# Editing a nanobody against a Hyphomicrobiales thioesterase domain

The starting design was a nanobody modelled against a thioesterase domain-containing protein from Hyphomicrobiales. Every structure and binding effect described here was predicted by computation, and none was measured in a laboratory.

Target sequence: MGIVHGGWLLTFADYCLFVTARTASDPDEIVTISMNSEFVGMTFPSQRVEAKAEIVRAGRSLIFVRGLVSGLKGPILNFSGVAKVVPNKKISP

Starting nanobody: QVQLVESGGGLVQAEGSLRLSCLVSGDVDDWYNIGWYRQAPGKQREFVARIDDDGTTDYADSVRGRFTISKDNSKKTLYLQMGSLQPEDTAVYYCRLVSDGVYWGQGTQVTVSS

Predicted structure:
């Protein structure tokens, strides 16, 4: 197995988008509507990566996020996305 | 620069009342979502109440019926009227604003003695 497939990075970015959007939507749940991404660097096995994401705009129904996954040698994945706010559901007895 | 400053906390006996205020200052384009959160010692910060830009309110089940959130847009001030206070309401209360980011105040301590 050579270079790690980009699918893992997309999953990581989606998680970062979710967590970031949740800081604005809490207590409401959210669903990811869309995510755009560009692979801008290479990844290597066992490489530590980190993601930084920020809210671009948070409205009543939609939360716009952008972010970047980076590794030792610089940027790896540029991403942006939109989460839709789902009205908070009551936890049934 | 957006700043949130809470006030109105203090020590109160059970069944008592307090009114918290949060003054929003700085250059804020709009108020999409503003609300109150609280954190008791050793616990995670939890949602208390919020009010959105059309005035719709939402409350945590634990405070529904006892607390009332309101705001005065002209004074850029958010309020939380807390009634029928119980020792379990003891916490640091934080104001939170969501706009082009998430902003928090410094918090104000509320202590309810039995």
């Amino acid at each position: 197995m050579g270079i790690v497939h980009g699918g893992w990075l997309l999953t990581f970015a989606d998680y970062c988008l979710f967590v970031t959007a949740r800081t604005a939507s809490d207590p409401d749940e959210i669903v990811t509507i869309s995510m755009n991404s560009e692979f801008v660097g290479m990844t290597f096995p066992s490489q530590r990566v980190e993601a930084k994401a920020e809210i671009v705009r948070a409205g009543r129904s939609l939360i716009f996020v952008r972010g970047l996954v980076s590794g030792l040698k610089g940027p790896i994945l540029n991403f942006s996305g939109v989460a839709k706010v789902v009205p908070n559901k009551k936890i049934s007895p | 620069q957006v700043q949130l400053v809470e006030s109105g906390g203090g020590l109160v006996q059970a069944e008592g009342s307090l009114r918290l205020s949060c003054l929003v200052s700085g250059d804020v384009d709009d108020w999409y979502n503003i609300g109150w959160y609280r954190q008791a010692p050793g616990k995670q910060r939890e949602f208390v109440a919020r009010i959105d830009d059309d005035g719709t309110t939402d409350y945590a089940d634990s405070v529904r019926g006892r607390f009332t959130i309101s705001k005065d847009n002209s004074k850029k001030t958010l309020y939380l009227q807390m009634g029928s206070l119980q020792p379990e309401d003891t916490a640091v209360y934080y104001c939170r604003l969501v706009s082009d980011g998430v902003y928090w105040g410094q918090g104000t301590q509320v202590t309810v003695s039995s």

Residues are numbered sequentially along each chain, without an antibody numbering scheme.

The nanobody sat across two neighboring stretches of the target. One was a helix end and loop, from Thr23 to Asp28. There the nanobody's CDR3 residues Arg96, Val98 and Val102 met the helix, while framework Tyr37 hydrogen-bonded to the target's Asp26 and framework Phe47 rested on its Pro27. Arg50 of CDR2 formed a salt bridge with the target's Asp28.

The other stretch was a strand leading into a loop. CDR1 residues Asp30 and Tyr32 engaged the target's Arg57, and the CDR2 aspartates at 52, 53 and 54 all paired with its Arg60. This design was the first reference, and each candidate was built from and compared with the reference of the moment.

## 1. D58E+D100S

The nanobody's Asp58 lay near the like-charged target Asp28, and its Asp100 grazed the target's Ile55 and Val56. Editing both was predicted to destabilize the complex. No reliable pose emerged, so the cause was unclear, although a longer glutamate would have kept the unfavorable charge.

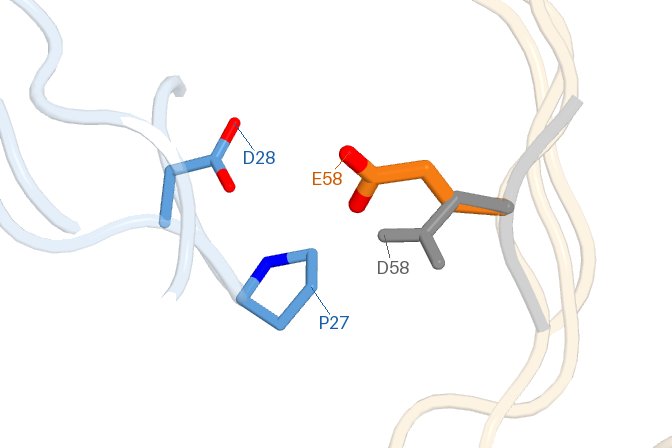
D58E is shown with target Pro27 and Asp28, with the old side chain gray, the new one orange and the target's residues blue. In every panel, a dashed line is a polar contact in that particular model; a bond that most other predictions lack is treated as absent in the text.

## 2. D52F+D100S

The nanobody's Asp52 formed a salt bridge with target Arg60, while Asp100 again offered only a glancing contact. Predicted binding was much stronger, and this candidate became the reference.

Phe52 now lay against Arg60, and Ser100 brushed target Ile55. The nanobody also reached the target's C-terminal tail: Phe47 and Asp58 packed against Ile91, and Tyr59 made a backbone hydrogen bond with Ser92. Its Asp30 salt bridge disappeared, as did the repulsion between Asp58 and target Asp28. The wider footprint plausibly explained the gain, but neither edit could be credited alone.

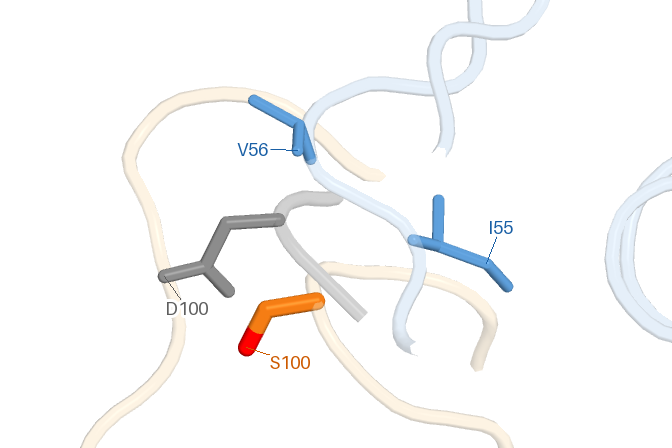
D100S is shown beside target Ile55 and Val56.

## 3. F52Q+S99I

In the new reference, Phe52 rested on target Arg60 and Ser99 just reached target Ile55. With both replaced, predicted binding was weaker. Ile99 made a backbone hydrogen bond with target Ala58, but Gln52 hardly met Arg60, and the nanobody's Arg64 lost its packing on target Ser92. Either a polar residue at 52 or extra bulk at 99 could have been responsible.

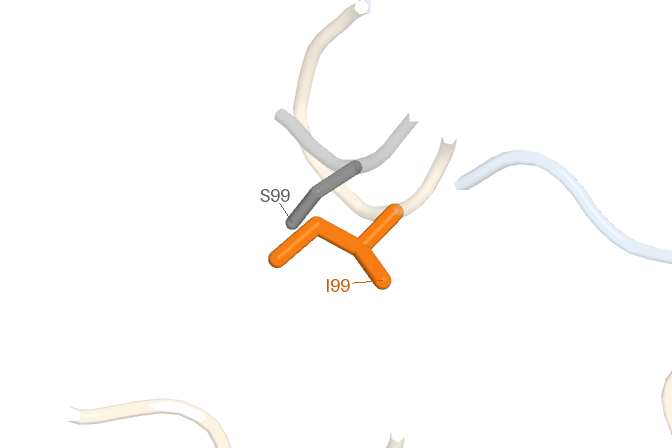
S99I is shown with no target residue close enough to be drawn.

## 4. F52L+D58I

These edits replaced Phe52, which lay against target Arg60, and Asp58, which lay against target Ile91. The pair was predicted to destabilize the complex severely, and no pose could be trusted. Isoleucine might seem a natural partner for Ile91, but it also removed a negative charge from a loop facing an arginine.

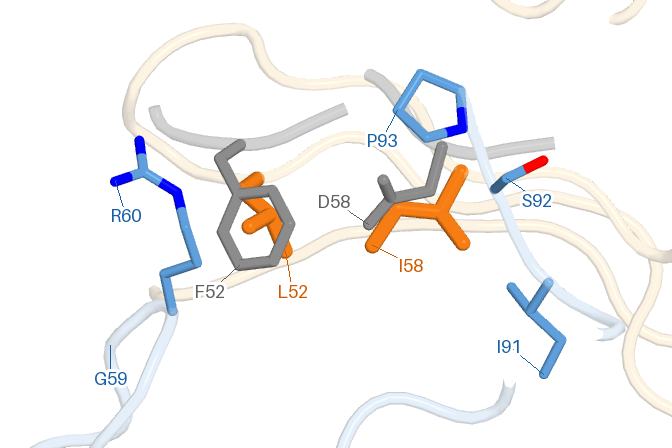
F52L+D58I is shown with target Gly59, Arg60 and Ile91 to Pro93.

## 5. R50K+V98L

The nanobody's Arg50 held a salt bridge to target Asp28, and Val98 sat on target Ala24. Predicted binding became far weaker.

Lys50 hydrogen-bonded to the backbone of target Asp26 instead, and Leu98 reached both Ala24 and Ile55. The pose shifted, giving up the contacts with target Ile91 and Ser92 and returning the nanobody's Asp58 to the vicinity of target Asp28. Lysine's shorter reach or leucine's greater size may have moved it.

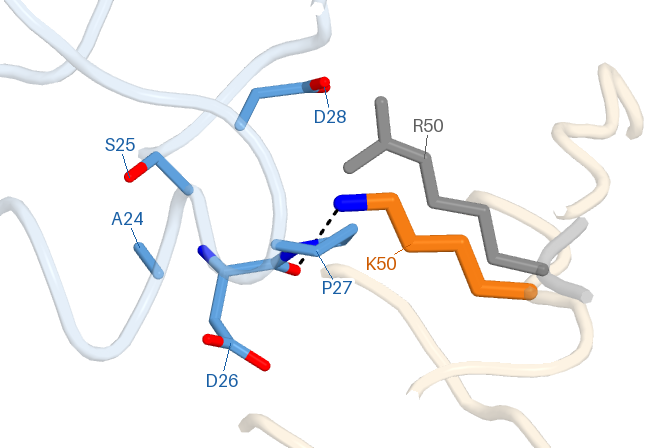
R50K is shown with target Ala24 to Asp28.

## 6. F52L

This time Phe52, the ring against target Arg60, was edited alone. Predicted binding was essentially unchanged, and the reference stayed.

Leu52 had no lasting target contact, but the nanobody's Asp53 formed a salt bridge with Arg60, and packing increased around target Asp26 and Pro27. The ring was apparently dispensable. That pointed to D58I, alone or in combination, as the trouble in candidate 4.

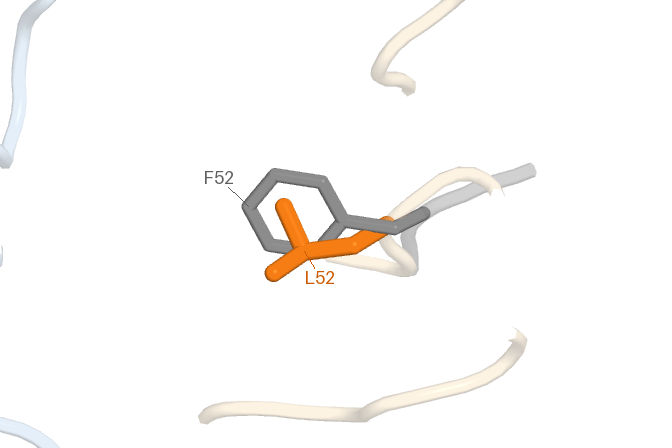
F52L is shown with no target residue near enough to appear.

## 7. F52D+D58Y

Here the nanobody's Phe52, on target Arg60, reverted to aspartate, and its Asp58, on target Ile91, became tyrosine. The complex was predicted to be greatly destabilized, with no dependable pose. Restoring the charge at 52 may have undone the earlier gain, and tyrosine may have fitted poorly at 58, but the two effects could not be separated.

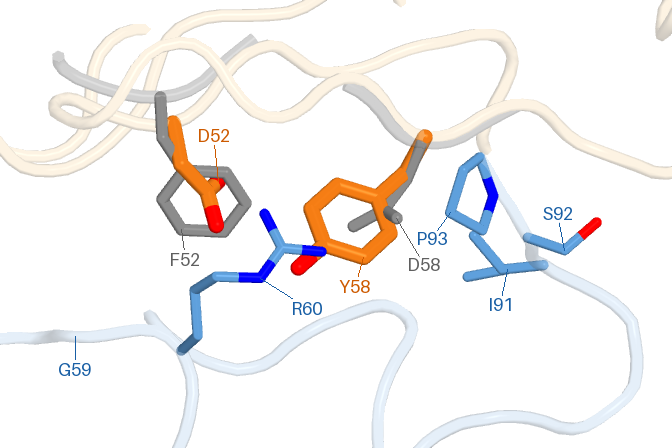
F52D+D58Y is shown with target Gly59, Arg60 and Ile91 to Pro93.

## 8. T56S

The nanobody's Thr56 hydrogen-bonded to target Arg60. Removing its methyl group was predicted to stabilize the complex, and this candidate became the reference.

Ser56 kept the bond. Elsewhere, the nanobody's Tyr32 gained packing on target Ile55 and Val56 and a hydrogen bond to the Val56 backbone, while Arg96 lost its bond to the backbone of target Asp26. The smaller side chain perhaps let the nanobody settle closer to the strand.

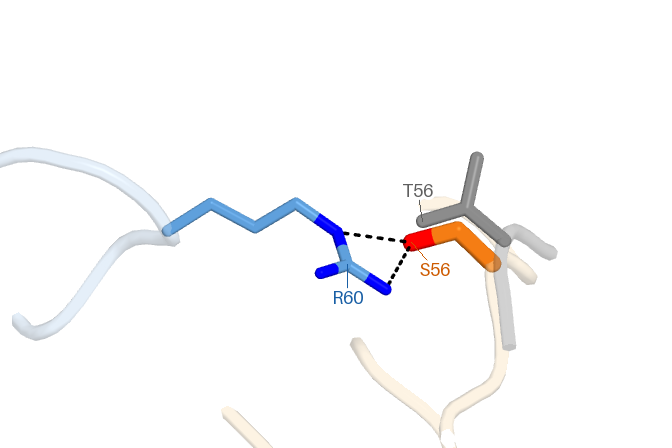
T56S is shown with target Arg60.

## 9. S100V

By now the nanobody's Ser100 made a backbone hydrogen bond with target Ile55. With valine there, predicted binding was weaker. That bond survived, but Tyr32 lost its packing on target Val56, and Arg50 lost a bond to the backbone of target Ser25. A wholly nonpolar side chain may have suited this spot less well than one bearing a hydroxyl.

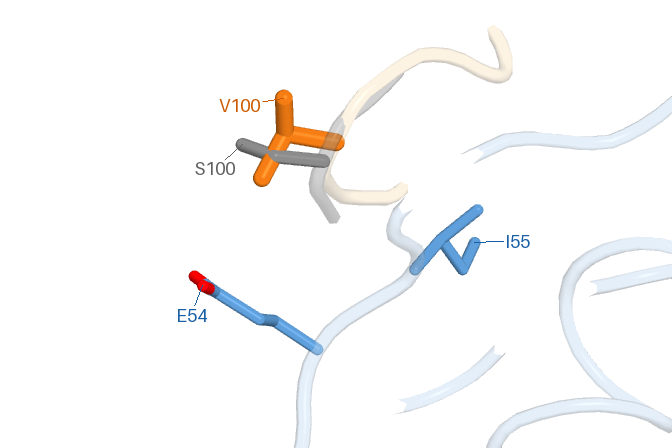
S100V is shown with target Glu54 and Ile55.

## 10. Y32M+F52E

The nanobody's Tyr32 covered the target strand from Ile55 to Ala58 and bonded to its backbone, while Phe52 rested on target Arg60. Together, the edits were predicted to destabilize the complex sharply. No credible pose was found, even though glutamate could in principle have paired with the arginine.

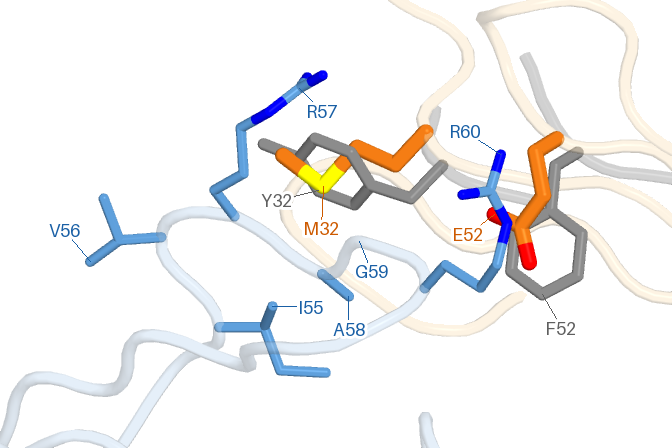
Y32M+F52E is shown with target Ile55 to Arg60.

## 11. S56Q

The nanobody's Ser56 supplied a short hydrogen-bonding side chain for target Arg60. Lengthening it to glutamine weakened predicted binding. Gln56 kept the bond and added packing on Arg60, and the nanobody's Arg50 no longer sat near that like charge. These contacts did not explain the loss, though serine's advantage over both threonine and glutamine suggested that small size mattered.

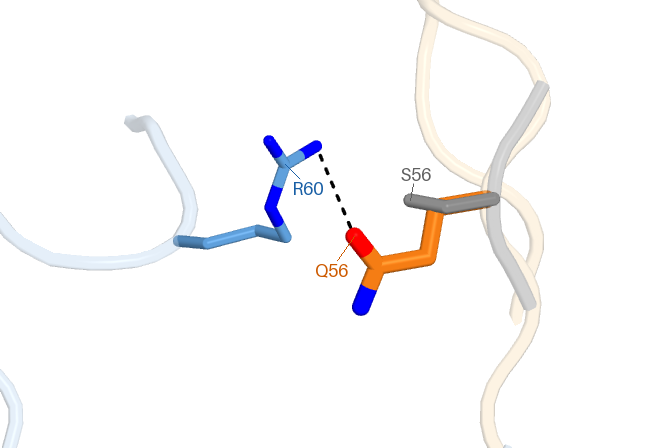
S56Q is shown beside target Arg60.

## 12. S99A+S100P

In CDR3, Ser99 skimmed target Ile55 and Ser100 bonded to its backbone. This pair of edits was predicted to destabilize the complex.

Both new residues only brushed Ile55, and the nanobody's Tyr32 lost its hold on target Ile55 and Val56. Proline has no backbone NH and restricts the loop's shape, which could account for the missing bond at 100, although alanine may also have contributed.

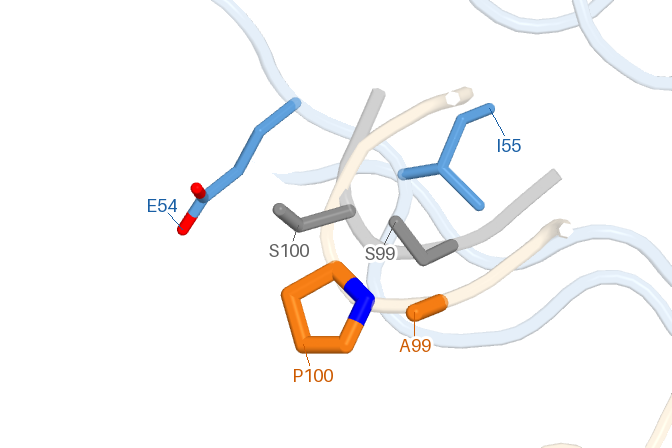
S99A+S100P is shown with target Glu54 and Ile55.

## 13. Y32M

Now the nanobody's Tyr32, with its broad strand packing and its bond to the target Val56 backbone, was edited alone. Predicted binding stayed about the same, and the reference was retained.

Met32 covered the same target residues without the hydrogen bond, suggesting that packing was this position's main job. The result also implicated F52E, alone or with methionine, in the outcome of candidate 10.

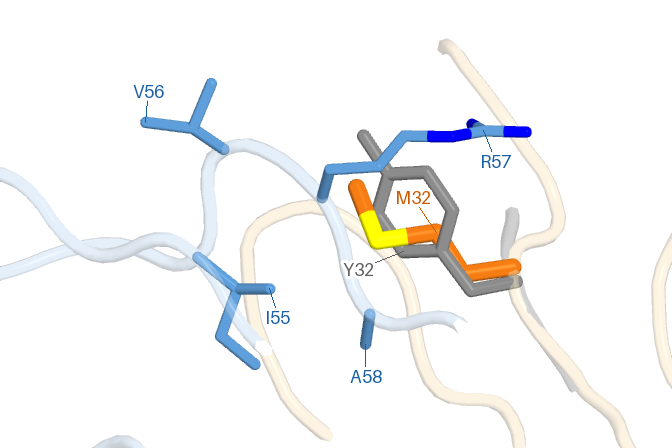
Y32M is shown with target Ile55 to Ala58.

## 14. T57E+V98I

The nanobody's Thr57 bonded through its backbone to target Arg60, and Val98 packed against target Ala24. Predicted binding was much weaker.

Glu57 made only fleeting contact with target Arg60, Ser92 and Pro93, while Ile98 extended to target Ile55. Despite some new contacts, Tyr32 lost packing on target Ile55 and Val56, and Tyr37 lost a hydrogen bond to target Asp26. As in candidate 5, a larger residue at 98 may have crowded the interface, but again it came with another edit.

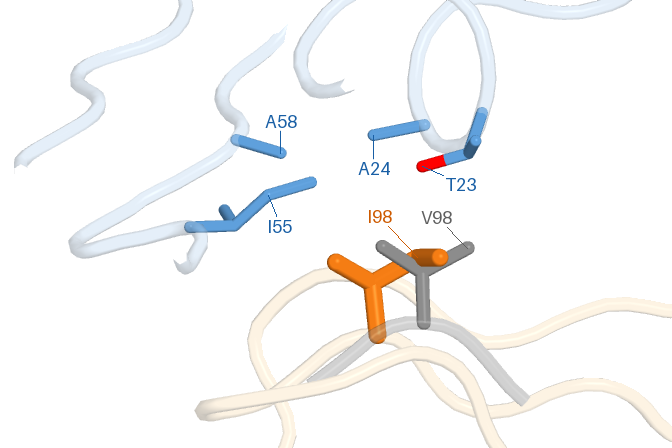
V98I is shown with target Thr23, Ala24, Ile55 and Ala58.

## 15. G55D+G101Y

The nanobody's Gly55 had no persistent target contact, and Gly101 scarcely reached target Ile55. Replacing both glycines was predicted to stabilize the complex, making this the new reference.

Tyr101 packed against target Glu54, extending coverage of the strand. Asp55 made no steady contact, but the nanobody's Arg50 was no longer close to target Arg60. Added packing and a better charge balance were both plausible reasons, and neither edit was tested alone.

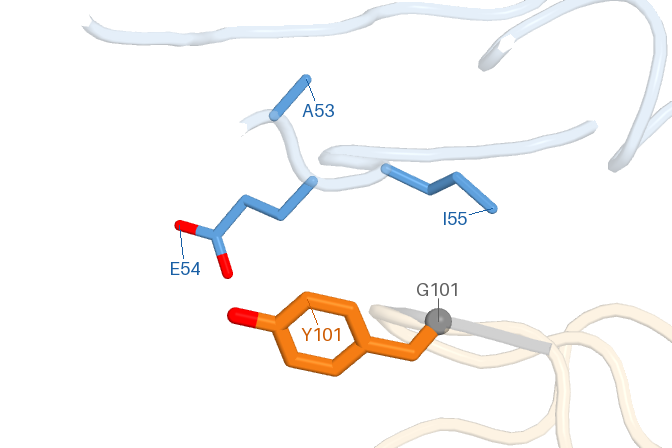
G101Y is shown with target Ala53, Glu54 and Ile55.

## 16. Y59R+S100T

The nanobody's Tyr59 made a backbone bond with target Ser92 and packed on Pro93, while Ser100 made a backbone bond with target Ile55. The edits left predicted binding roughly level and were not carried forward.

Both backbone bonds persisted. Arg59 lacked the Pro93 packing, but Thr100 packed on target Glu54, Tyr101 hydrogen-bonded to it, and the nanobody's Arg64 gained contacts with target Ser92. Gains and losses may have cancelled. Threonine's apparent tolerance, unlike valine's, fitted a preference for a hydroxyl at 100.

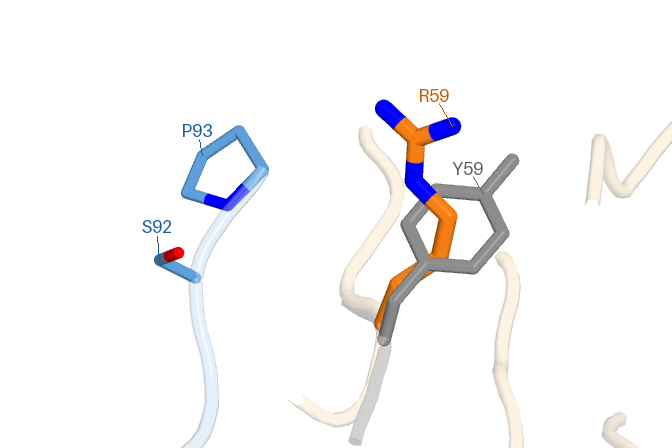
Y59R is shown with target Ser92 and Pro93.

## 17. T57P

In this reference, the nanobody's Thr57 only grazed target Arg60 and Pro93. Proline was predicted to leave the complex about as stable, so the reference stood. Pro57 made the same faint contacts, suggesting that the threonine side chain contributed little.

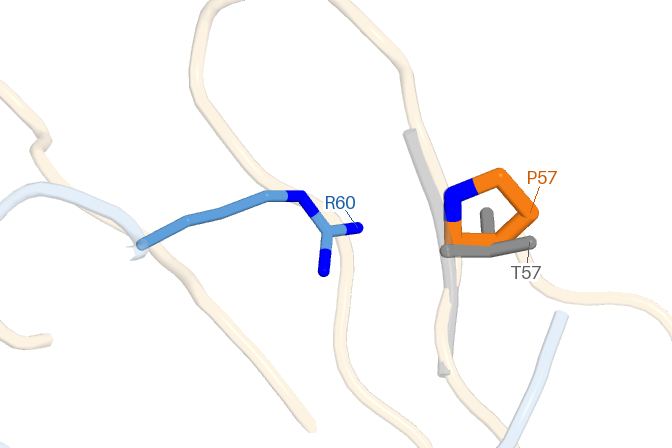
T57P is shown with target Arg60.

## 18. F52Q+S99L

The nanobody's Phe52 still lay on target Arg60, and Ser99 lightly touched target Ile55. Predicted binding was weaker with these edits.

Gln52 and Leu99 kept similar contacts, but Tyr32 let go of target Ile55 and Val56 and bonded to the Ala58 backbone instead. New contacts from the nanobody's Asp30 and Asn33 apparently did not compensate. As in candidate 3, the effects of glutamine at 52 and bulk at 99 remained entangled.

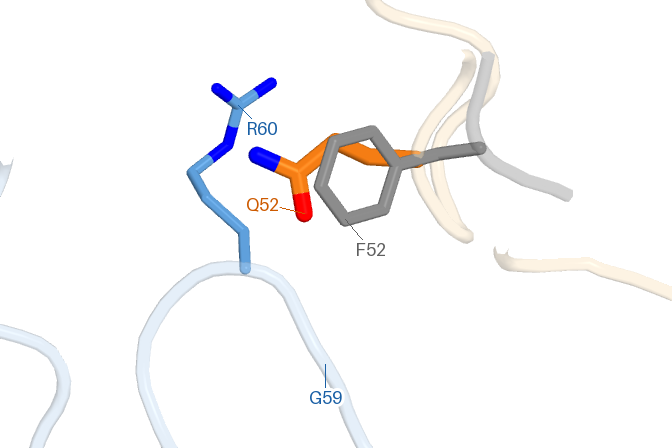
F52Q is shown with target Gly59 and Arg60.

## What the target favored

The best design overall was candidate 15, which carried D52F+G55D+T56S+D100S+G101Y. Its predicted binding was far stronger than that of the start, and its interface was modelled with confidence.

Final nanobody: QVQLVESGGGLVQAEGSLRLSCLVSGDVDDWYNIGWYRQAPGKQREFVARIFDDDSTDYADSVRGRFTISKDNSKKTLYLQMGSLQPEDTAVYYCRLVSSYVYWGQGTQVTVSS

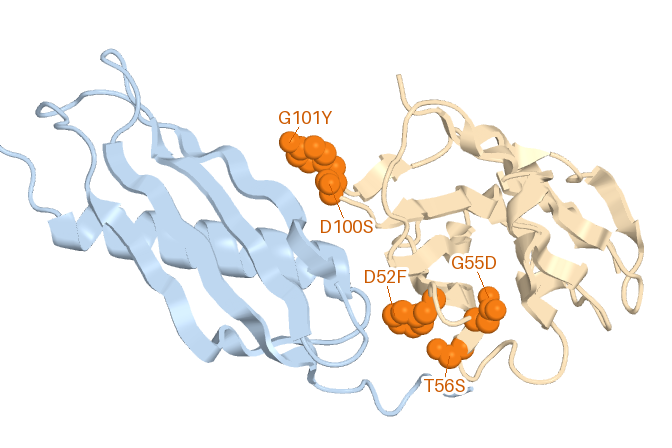
The whole final complex is shown with the target pale blue, the nanobody pale orange and the side chains that differ from the start as orange spheres.

The predictions favored a nanobody that held three regions together. At the target's helix end and acidic loop, they favored compact Val98 on Ala24, Tyr37 bonding to Asp26 and Arg50 pairing with Asp28, with Arg96 and Val102 at Thr23. Along the target's Glu54 to Ala58 strand, they favored broad packing from tyrosine or methionine at nanobody position 32, a small hydroxyl-bearing residue at 100 with its backbone free to bond, and Tyr101, which arrived together with Asp55. The target's tail was held by the nanobody's Phe47, Asp58, Tyr59, Asp61 and Arg64, largely through packing and backbone bonds.

Around target Arg60, the predictions favored a hydrophobic residue at nanobody position 52, a small serine at 56 and an aspartate at 58, which ended up both pairing with Arg60 and packing on Ile91. The nanobody's Asp53 paired with target Arg57.

They disfavored glutamine at 56 and valine at 100. On the less certain evidence of paired edits, they also argued against acidic or polar residues at 52, replacing Arg50 or Asp58, glutamate at 57, larger residues at 98 or 99, and proline at 100. An extra local contact seldom paid when the hold on the strand or tail loosened.